# Self-study: a nanobody on a GIY-YIG domain protein

The surface this nanobody covers is mostly loop, with short pieces of helix and strand beside it. It is a mixed patch: greasy side chains sit next to small polar ones, with acidic and basic groups close by. It belongs to a GIY-YIG domain-containing protein from Bacteroides.

Every structure here, and every gain, loss or tie, is a computed estimate and not a laboratory measurement. Whether any of these designs really binds is unknown.

Target: MAKLDEVLKLVRLYEEKYRHPNLTRFLVSNKYDLFPEKENMENSWPQCYPYADRPGAYLIMDDNDNVLYIGKSSVAIGGRLGSYFCYDDERKCRVRSPYWSTSPKYIVSIAVPFDSAFECAALEEFLLANVQTTDNSVFQR

Starting nanobody: QVQLVESGGGLVQAGGSLRLSCAASGFTFSIRNTYWYRQAPGKEREWVAAIAYDGDDTEYADSVKGRFTISRDNAKNTVYLQMNSLKPEDTAVYYCYVYNGKEYWGQGTQVTVSA

In silico complex, binder last:
């Protein structure tokens, strides 16, 4: 089971090994809380997903920072994240699929530069080649 | 010189439809992803929809998914936003955006949805 810290080390390793040091670095968000305990907490539902309007990769994690799923968008991370989460009747977060191995809790987004949006696919492939997630095989695509 | 010019805004009743256009010039439109944003009075500008340079991928903010459709015509250097089932909370200035070495924004087009 991959932990958030392990995946973030791999993101930096990708940059160190395969990107010129003068290129704009990937942006890594703080953890976003899908199910905040209190209303109006920073970086939490129902605020906009981190880097929602950027191309990049995203990590969906459980309450113990186990990385459940790694995905990407070549245009806008926030649209792809909407495939997994939506509003319930009280505007709280609802998980769309019942098939998660454990309950999703946190998101981290990794924005790639607009000029190299194609790197989201390379980054996703690199991460998935080097870690095991619990749910990528469940949500094929 | 890069230019983005939005059009198609106006006043419409709730439940109605509008189609926005953004005409692009001064850069190679067909190699750039394009975005729609909106800004309501007193609020931060927010992302609405995005479309890949070739039209193969589209993404929408949760608040508009299922109601709005982004599309593009690379032969006409134009991106569109079809807005259906409009609600008063869709009232905003709508902006077209592209990144081409730096950020470029259109001047915006006002959309007003009355109850």
């Amino acid at each position: 089971m991959a932990k958030l810290d392990e995946v973030l080390k791999l993101v930096r390793l990708y940059e160190e090994k395969y990107r010129h040091p003068n290129l704009t670095r990937f942006l890594v968000s703080n953890k976003y809380d899908l199910f905040p305990e209190k209303e109006n907490m920073e970086n939490s539902w129902p605020q906009c997903y981190p880097y929602a309007d950027r191309p990049g990769a995203y990590l969906i994690m459980d309450d113990n920072d186990n990385v459940l799923y790694i995905g990407k968008s070549s245009v806008a991370i926030g649209g792809r994240l909407g495939s997994y989460f939506c509003y319930d009747d009280e505007r709280k977060c609802r998980v769309r699929s019942p098939y998660w191995s454990t309950s999703p809790k946190y998101i981290v987004s990794i924005a790639v530069p607009f000029d190299s949006a194609f790197e989201c696919a390379a980054l996703e492939e690199f991460l998935l080649a080097n870690v095991q997630t619990t749910d990528n095989s469940v949500f094929q695509r | 010189q890069v230019q983005l010019v939005e059009s198609g805004g106006g006043l419409v009743q709730a439940g109605g439809s509008l189609r926005l256009s953004c005409a692009a010039s001064g850069f190679t439109f067909s190699i750039r992803n394009t975005y729609w944003y909106r800004q309501a009075p007193g609020k931060e500008r927010e992302w609405v929809a995005a479309i890949a340079y070739d039209g193969d991928d589209t993404e929408y903010a949760d608040s508009v998914k299922g109601r709005f459709t982004i599309s593009r015509d690379n032969a006409k250097n134009t991106v569109y936003l079809q807005m259906n089932s409009l609600k008063p909370e869709d009232t905003a200035v709508y902006y077209c955006y592209v990144y081409n070495g730096k950020e470029y924004w259109g001047q915006g087009t006002q959309v007003t949805v009355s109850a």

Both chains are numbered sequentially from their first residue, so the nanobody numbers do not follow an antibody scheme.

On the target, Val75 lies near the middle of the patch, among Ser73, Ser74 and Ala76. Gly78, Gly79 and Arg80 form one side, Phe114 and Asp115 another, and Asp53 lies in a further loop. In the starting model, the nanobody's first binding loop (CDR1) brings Arg32 to Asp115, Asn33 to Ser74 and Val75, and Tyr35 to Val75 and Phe114. CDR2 supplies Ala50, Asp57 and Glu59, and CDR3 supplies Tyr97 and Tyr99. Framework residues Tyr37, Trp47 and Lys65 complete the contact.

Each step below is compared with the working design, the best one so far.

## Step: I31S

Q: True or false: the I31S variant is predicted to bind the target less tightly than the working design does.

A: False; it is predicted to bind more tightly. Residue 31 is in the nanobody's CDR1, beside the contact residues. Ile31 makes no lasting contact with the target, and neither does Ser31, so the contacts do not explain the gain. The swap replaces a greasy side chain with a small polar one. Ser31 joins the working design.

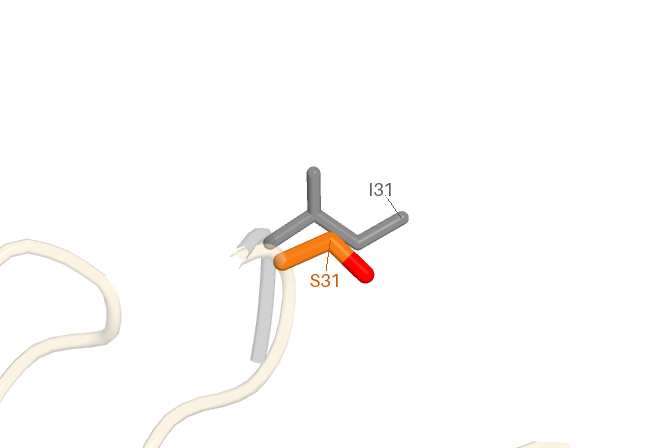
I31S in close-up, with the old side chain gray and the new one orange; no target residue, which would be blue, is close enough to be drawn. Here and below, any dashes link polar atoms that lie close in one sampled model; the description keeps to bonds found in a majority of the models.

## Step: R32Y

Q: Does R32Y reduce predicted binding to the target?

A: Yes, it reduces it greatly. In CDR1, the nanobody's Arg32 forms a salt bridge with the target's Asp115. With Tyr32 the model no longer settles on a reliable placement, so no new contacts can be read. A likely reason is charge: tyrosine is neutral and cannot replace the salt bridge. The working design keeps Arg32.

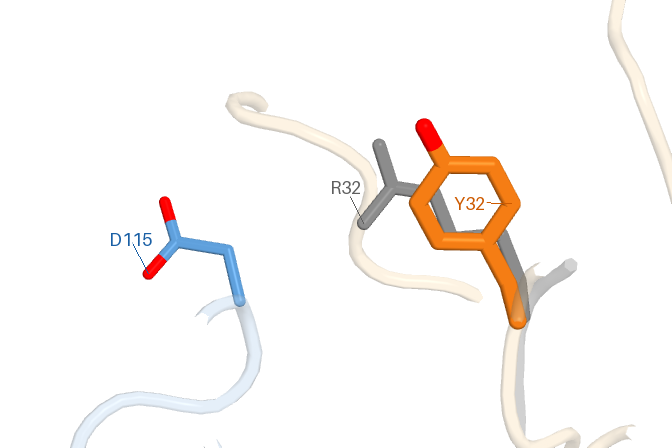
R32Y in close-up, with the target's Asp115.

## Step: N33E, A52S and D57E

Q: Does the combination of N33E, A52S and D57E compromise predicted recognition of the target?

A: Yes, recognition is badly compromised. Asn33, in CDR1, hydrogen-bonds to the backbone of the target's Ser74 and packs against Val75. In CDR2, Ala52 only grazes Val75, and Asp57 lightly touches Ser74 and Val75. The variant has no dependable modelled pose. Glu33 may be part of the trouble, since it puts a negative charge where a neutral side chain fitted, but the three swaps cannot be separated here. None is kept.

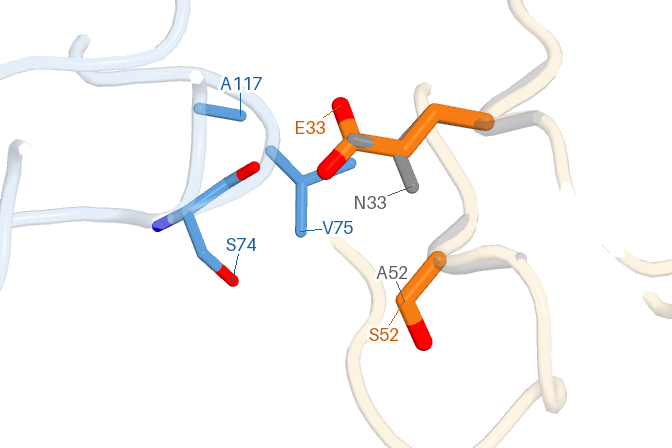
N33E and A52S laid onto the earlier design's pose, with the target's Ser74, Val75 and Ala117.

## Step: Y35E, E59D and Y99N

Q: What's the predicted binding verdict on Y35E, E59D and Y99N together?

A: Unfavorable: much weaker binding. The nanobody's Tyr35 hydrogen-bonds to the backbone of Val75 and packs on Val75 and Phe114. Glu59 packs along Val75, Ala76, Gly79 and Arg80 and hydrogen-bonds to the backbone of Arg80. Tyr99, in CDR3, packs on Phe114 and Asp115. After the swaps, the model finds no trustworthy arrangement. Losing two aromatic rings from a greasy area is a plausible cause, though Asp59 is also shorter than Glu59. The working design stands.

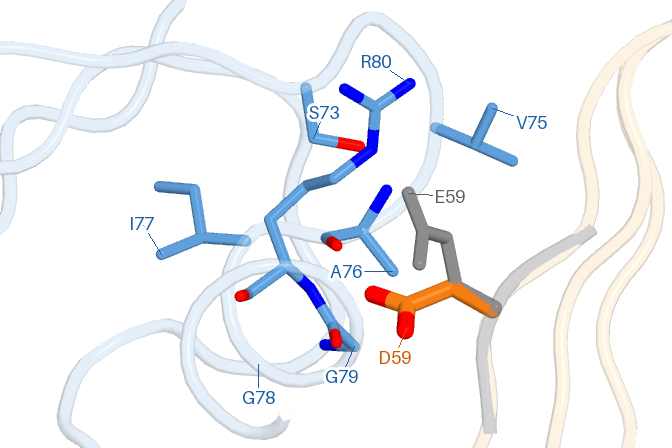
E59D laid onto the earlier design's pose, with the target's Ser73, Val75, Ala76, Ile77, Gly78, Gly79 and Arg80.

## Step: D57E, N100A and K102G

Q: True or false: the variant with D57E, N100A and K102G is predicted to bind the target less tightly than the working design does.

A: False; tighter binding is predicted. In CDR2, Asp57 had only a light touch on Ser74 and Val75. Glu57 hydrogen-bonds to Ser73 and Ser74, including the backbone of Ser74, and packs on both serines and Val75. The longer acid probably reaches these residues better. In CDR3, positions 100 and 102 have no lasting contact before or after. The contacts therefore point to Glu57, but the swaps came together and the credit is unproven. All three are carried forward.

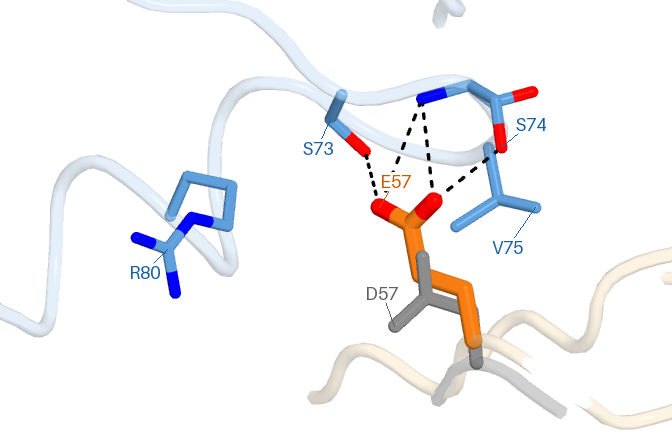
D57E in close-up, with the target's Ser73, Ser74, Val75 and Arg80.

## Step: E59M

Q: Does E59M reduce predicted binding to the target?

A: Yes, and by a wide margin. The nanobody's Glu59 packs on Val75, Ala76, Gly79 and Arg80, and its side chain hydrogen-bonds to the backbone of Arg80. Met59 leaves the model without a reliable pose. Methionine is similar in length but has no charge and cannot be expected to supply that hydrogen bond, so polarity probably matters here as well as bulk. This swap was made alone, so the loss belongs to it. Glu59 stays.

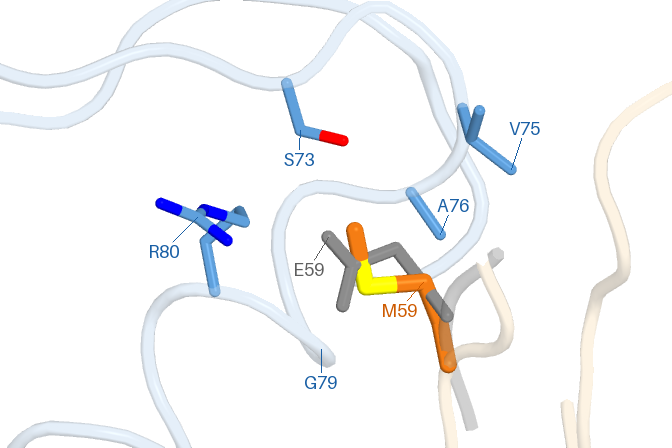
E59M in close-up, with the target's Ser73, Val75, Ala76, Gly79 and Arg80.

## Step: N33H and Y35V

Q: Does pairing N33H with Y35V compromise predicted recognition of the target?

A: Yes, severely. Both positions are in CDR1. Asn33 bonds to the backbone of Ser74 and packs on Val75, while Tyr35 bonds to the backbone of Val75 and packs on Val75 and Phe114. The variant yields no pose that can be relied on. Val35 is greasy but has neither a ring nor a hydroxyl, which may cost both kinds of contact. His33 could also be at fault. Neither swap is adopted.

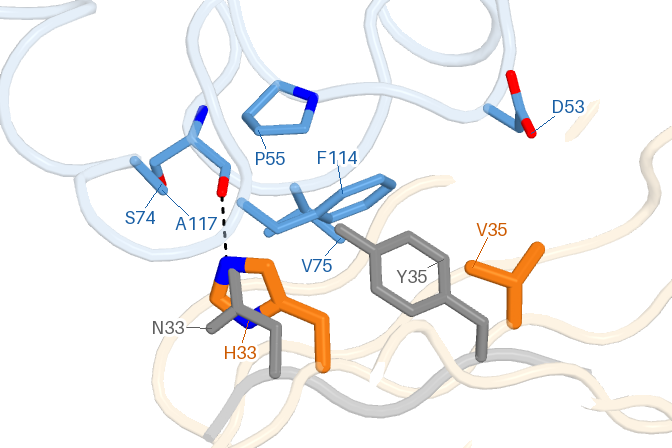
N33H and Y35V in close-up, with the target's Asp53, Pro55, Ser74, Val75, Phe114 and Ala117.

## Step: Y97F and Y99R

Q: What's the predicted binding verdict on Y97F with Y99R?

A: Unfavorable: far weaker binding. Here the CDR3 contacts can still be read. Phe97 packs on the target's Phe114, just as Tyr97 did. Arg99 also packs on Phe114, but the packing of Tyr99 on Asp115 is gone. Losing the aromatic ring at 99 may matter, yet such a small change in contacts hardly accounts for so large a drop. The working design keeps both tyrosines.

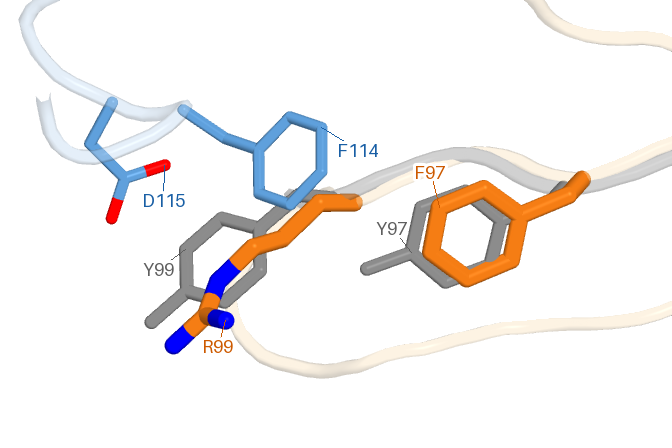
Y99R and Y97F in close-up, with the target's Phe114 and Asp115.

## Step: R32S, N33I and Y99D

Q: True or false: the variant with R32S, N33I and Y99D is predicted to bind the target less tightly than the working design does.

A: True, it is predicted to bind far less tightly. Arg32 held Asp115 in a salt bridge, Asn33 bonded to the backbone of Ser74 and packed on Val75, and Tyr99 packed on Phe114 and Asp115. No dependable pose remains. Near the acidic Asp115, the variant removes a positive charge and adds a negative one, a change likely to be unfavorable. Ile33 also lacks the polar group of Asn33. The shares of blame cannot be divided, and all three swaps are dropped.

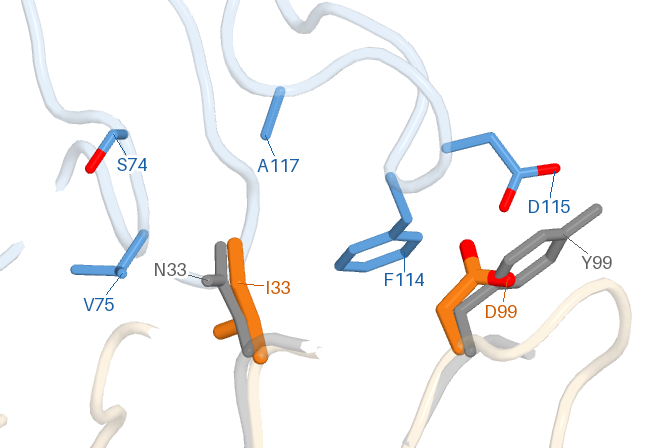
Y99D and N33I laid onto the earlier design's pose, with the target's Ser74, Val75, Phe114, Asp115 and Ala117.

## Step: E57D, E59D and G101A

Q: Does the set E57D, E59D and G101A reduce predicted binding to the target?

A: Yes, it reduces it drastically. Glu57 bonds to Ser73 and Ser74 and packs on both and on Val75. Glu59 packs from Val75 to Arg80 and bonds to the latter's backbone. Gly101, in CDR3, just brushes Asp115. With the swaps, the modelled placement is no longer reliable. Both aspartates keep the charge but are shorter, which may shorten their reach. Asp57 was present in earlier working designs, so it is unlikely to be the whole cause. Nothing changes in the working design.

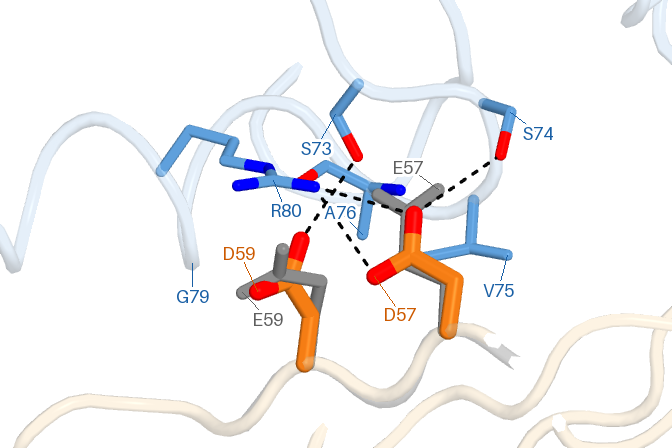
E59D and E57D in close-up, with the target's Ser73, Ser74, Val75, Ala76, Gly79 and Arg80.

## Step: A50S

Q: Does A50S compromise predicted recognition of the target?

A: Yes, recognition is heavily compromised. Ala50, at the start of CDR2, packs on the target's Val75. Ser50 is only slightly larger, yet the model loses its confident pose. The likeliest reason is polarity: a hydroxyl is less at home than a methyl group against a greasy valine. This is a lone swap, so the predicted loss is its own. Ala50 remains.

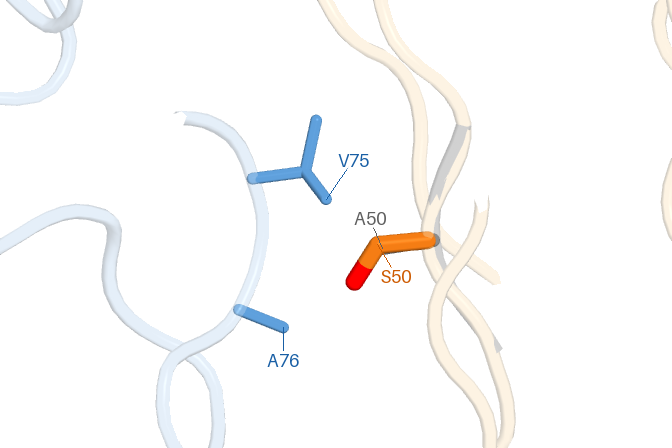
A50S laid onto the earlier design's pose, with the target's Val75 and Ala76.

## Step: T58I and E103D

Q: What's the predicted binding verdict on T58I plus E103D?

A: Favorable: stronger binding. Residue 58 lies in CDR2, between the contact residues Glu57 and Glu59, and residue 103 is in CDR3. Neither has a lasting contact with the target before or after the swaps. The contacts give no reason for the gain, nor do they show which swap matters. Ile58 and Asp103 both enter the working design.

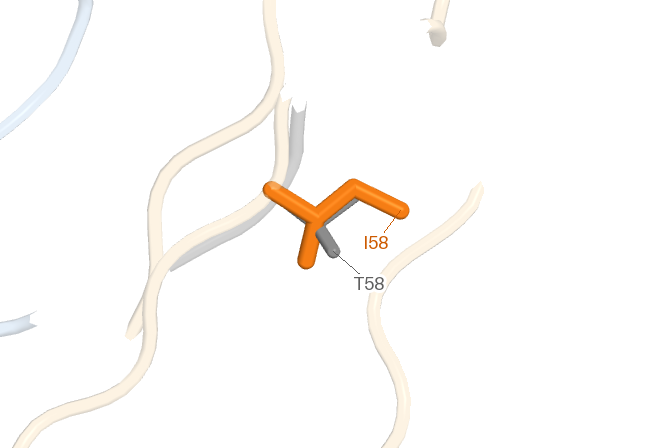
T58I in close-up, with no target residue close enough to be drawn.

## Step: I51W

Q: True or false: the I51W variant is predicted to bind the target less tightly than the working design does.

A: True, it is predicted to bind less tightly. Residue 51, in CDR2, merely skims Val75 as either Ile or Trp. The changes are elsewhere. The nanobody's Ala52 gains packing on Val75, and its Tyr53 gains packing on Ala117 and Phe118. In exchange, Arg32 loses its salt bridge with Asp115, and Glu57 loses its packing on Ser74. The bulky tryptophan may shift the binder so that the new greasy contacts do not repay the lost ones. Ile51 stays.

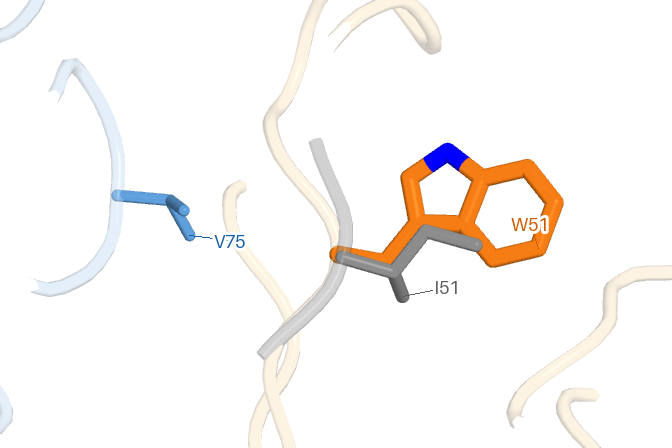
I51W in close-up, with the target's Val75.

## Step: Y97F

Q: Does Y97F reduce predicted binding to the target?

A: No, predicted binding holds about level. In CDR3, Tyr97 packs on the target's Phe114, and Phe97 does the same. The swap removes only a hydroxyl and keeps the ring, so the ring is probably what counts. This also suggests that, in the earlier pairing with Y99R, the arginine was the likelier source of harm. With no gain to bank, the working design keeps Tyr97.

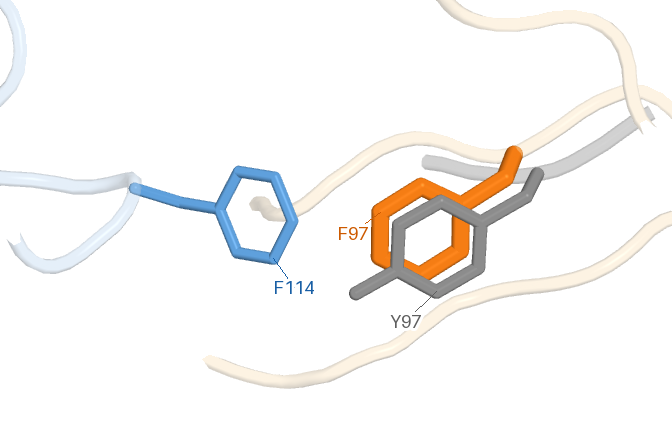
Y97F in close-up, with the target's Phe114.

## Step: R32K and Y35S

Q: Does R32K together with Y35S compromise predicted recognition of the target?

A: Yes, recognition is plainly compromised. Lys32 keeps the positive charge but only grazes Asp115, where Arg32 had a salt bridge. Ser35 has no lasting contact, while Tyr35 reached Val75 and Phe114. Nearby, Asn33 loses its packing on Val75, and Trp47 loses its packing on Gly78. Serine is probably too small to fill tyrosine's place, but the two swaps are not separated. Both are set aside.

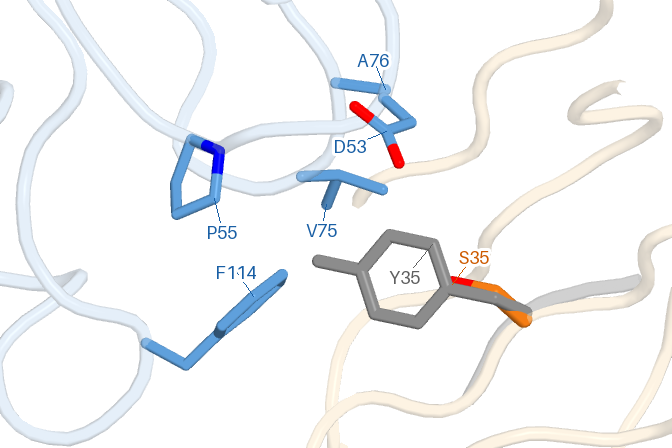
Y35S in close-up, with the target's Asp53, Pro55, Val75, Ala76 and Phe114.

## Step: A50F, E57D and E59D

Q: What's the predicted binding verdict on A50F, E57D and E59D combined?

A: Unfavorable: much weaker binding. Ala50 packs on Val75, Glu57 holds Ser73 and Ser74, and Glu59 runs along Val75, Ala76, Gly79 and Arg80. The variant gives no credible pose. Phe50 is greasy but far larger than alanine, so crowding is a reasonable suspicion. The two shortened acids may contribute, and the result cannot be assigned to one swap. The working design is unchanged.

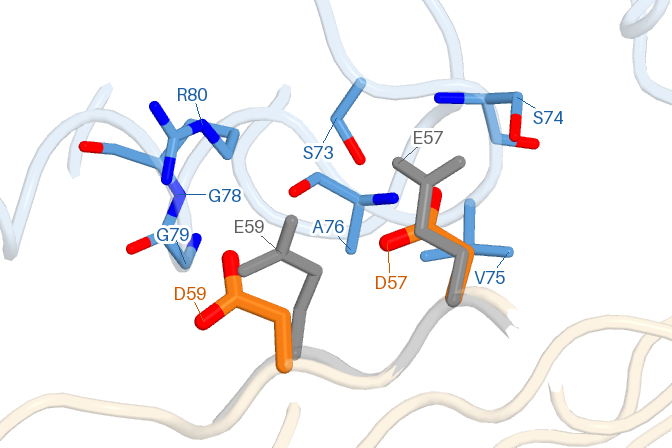
E57D and E59D laid onto the earlier design's pose, with the target's Ser73, Ser74, Val75, Ala76, Gly78, Gly79 and Arg80.

## Step: Y35K and E57Q

Q: True or false: the variant with Y35K and E57Q is predicted to bind the target less tightly than the working design does.

A: True, and the predicted loss is large. Tyr35 packs on Val75 and Phe114 and bonds to the backbone of Val75; Glu57 bonds to Ser73 and Ser74. Once both are swapped, the model cannot place the binder with confidence. Lys35 trades an aromatic ring for a flexible, charged chain, a poor match for a greasy spot. Gln57 keeps the length of Glu57 but not its charge, and its own effect stays unknown. Neither is kept.

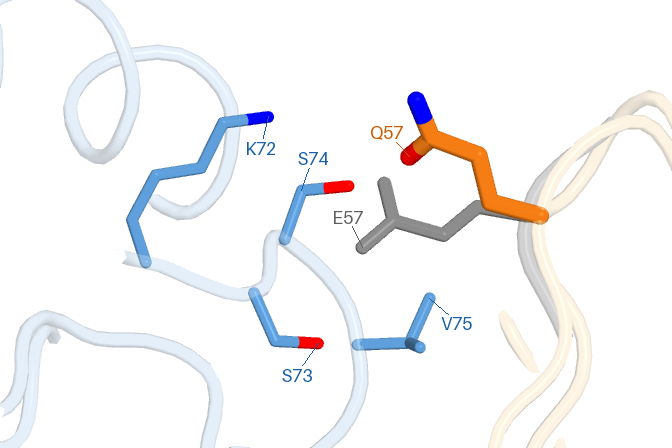
E57Q laid onto the earlier design's pose, with the target's Lys72, Ser73, Ser74 and Val75.

## The overall best

The best design is the one that carries I31S, D57E, N100A, K102G, T58I and E103D. It is predicted to bind far better than the starting nanobody, with a confidently modelled interface.

Final nanobody: QVQLVESGGGLVQAGGSLRLSCAASGFTFSSRNTYWYRQAPGKEREWVAAIAYDGDEIEYADSVKGRFTISRDNAKNTVYLQMNSLKPEDTAVYYCYVYAGGDYWGQGTQVTVSA

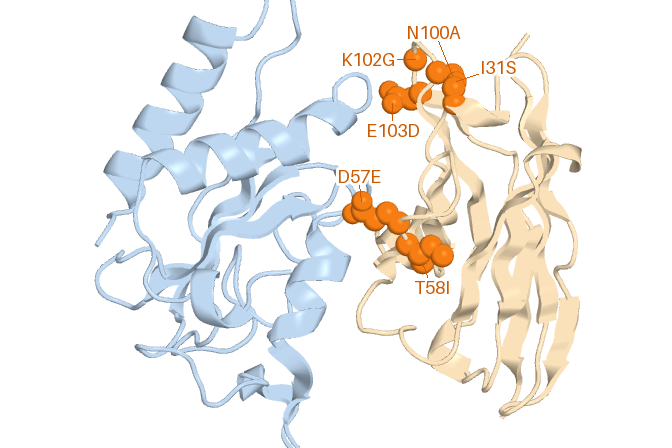
The whole final complex, with the target pale blue, the binder pale orange and the side chains that differ from the start shown as orange spheres.

## What this target wants from a binder

Q: Which positions carry the interface, and what does each need?

A: In CDR1, the predictions favor arginine at 32, facing the target's Asp115; every replacement tried came with a loss, and R32Y shows it alone. Asn33 and Tyr35 also look worth keeping, as a neutral polar side chain near Ser74 and an aromatic one against Val75 and Phe114. Their replacements were always tested in company, so that advice is less certain.

In CDR2, position 50 favors something small and nonpolar against Val75. Position 59 favors glutamate, since methionine fails alone and aspartate fails in every combination tried. Glutamate at 57 looks helpful beside Ser73 and Ser74, but no step isolates it.

In CDR3, position 97 needs an aromatic ring, and tyrosine and phenylalanine do about equally well. Tyrosine at 99 is the safer choice beside Phe114 and Asp115. The framework residues Tyr37, Trp47 and Lys65 also make contact, but were never varied.

Q: What is best avoided?

A: The predictions speak against losing the positive charge at 32, a polar group at 50, an uncharged side chain at 59 and a tryptophan at 51. Acidic or basic replacements for the tyrosines at 35 and 99 also look risky. Finally, swaps outside the contact area deserve testing: several came with predicted gains that the contacts cannot explain.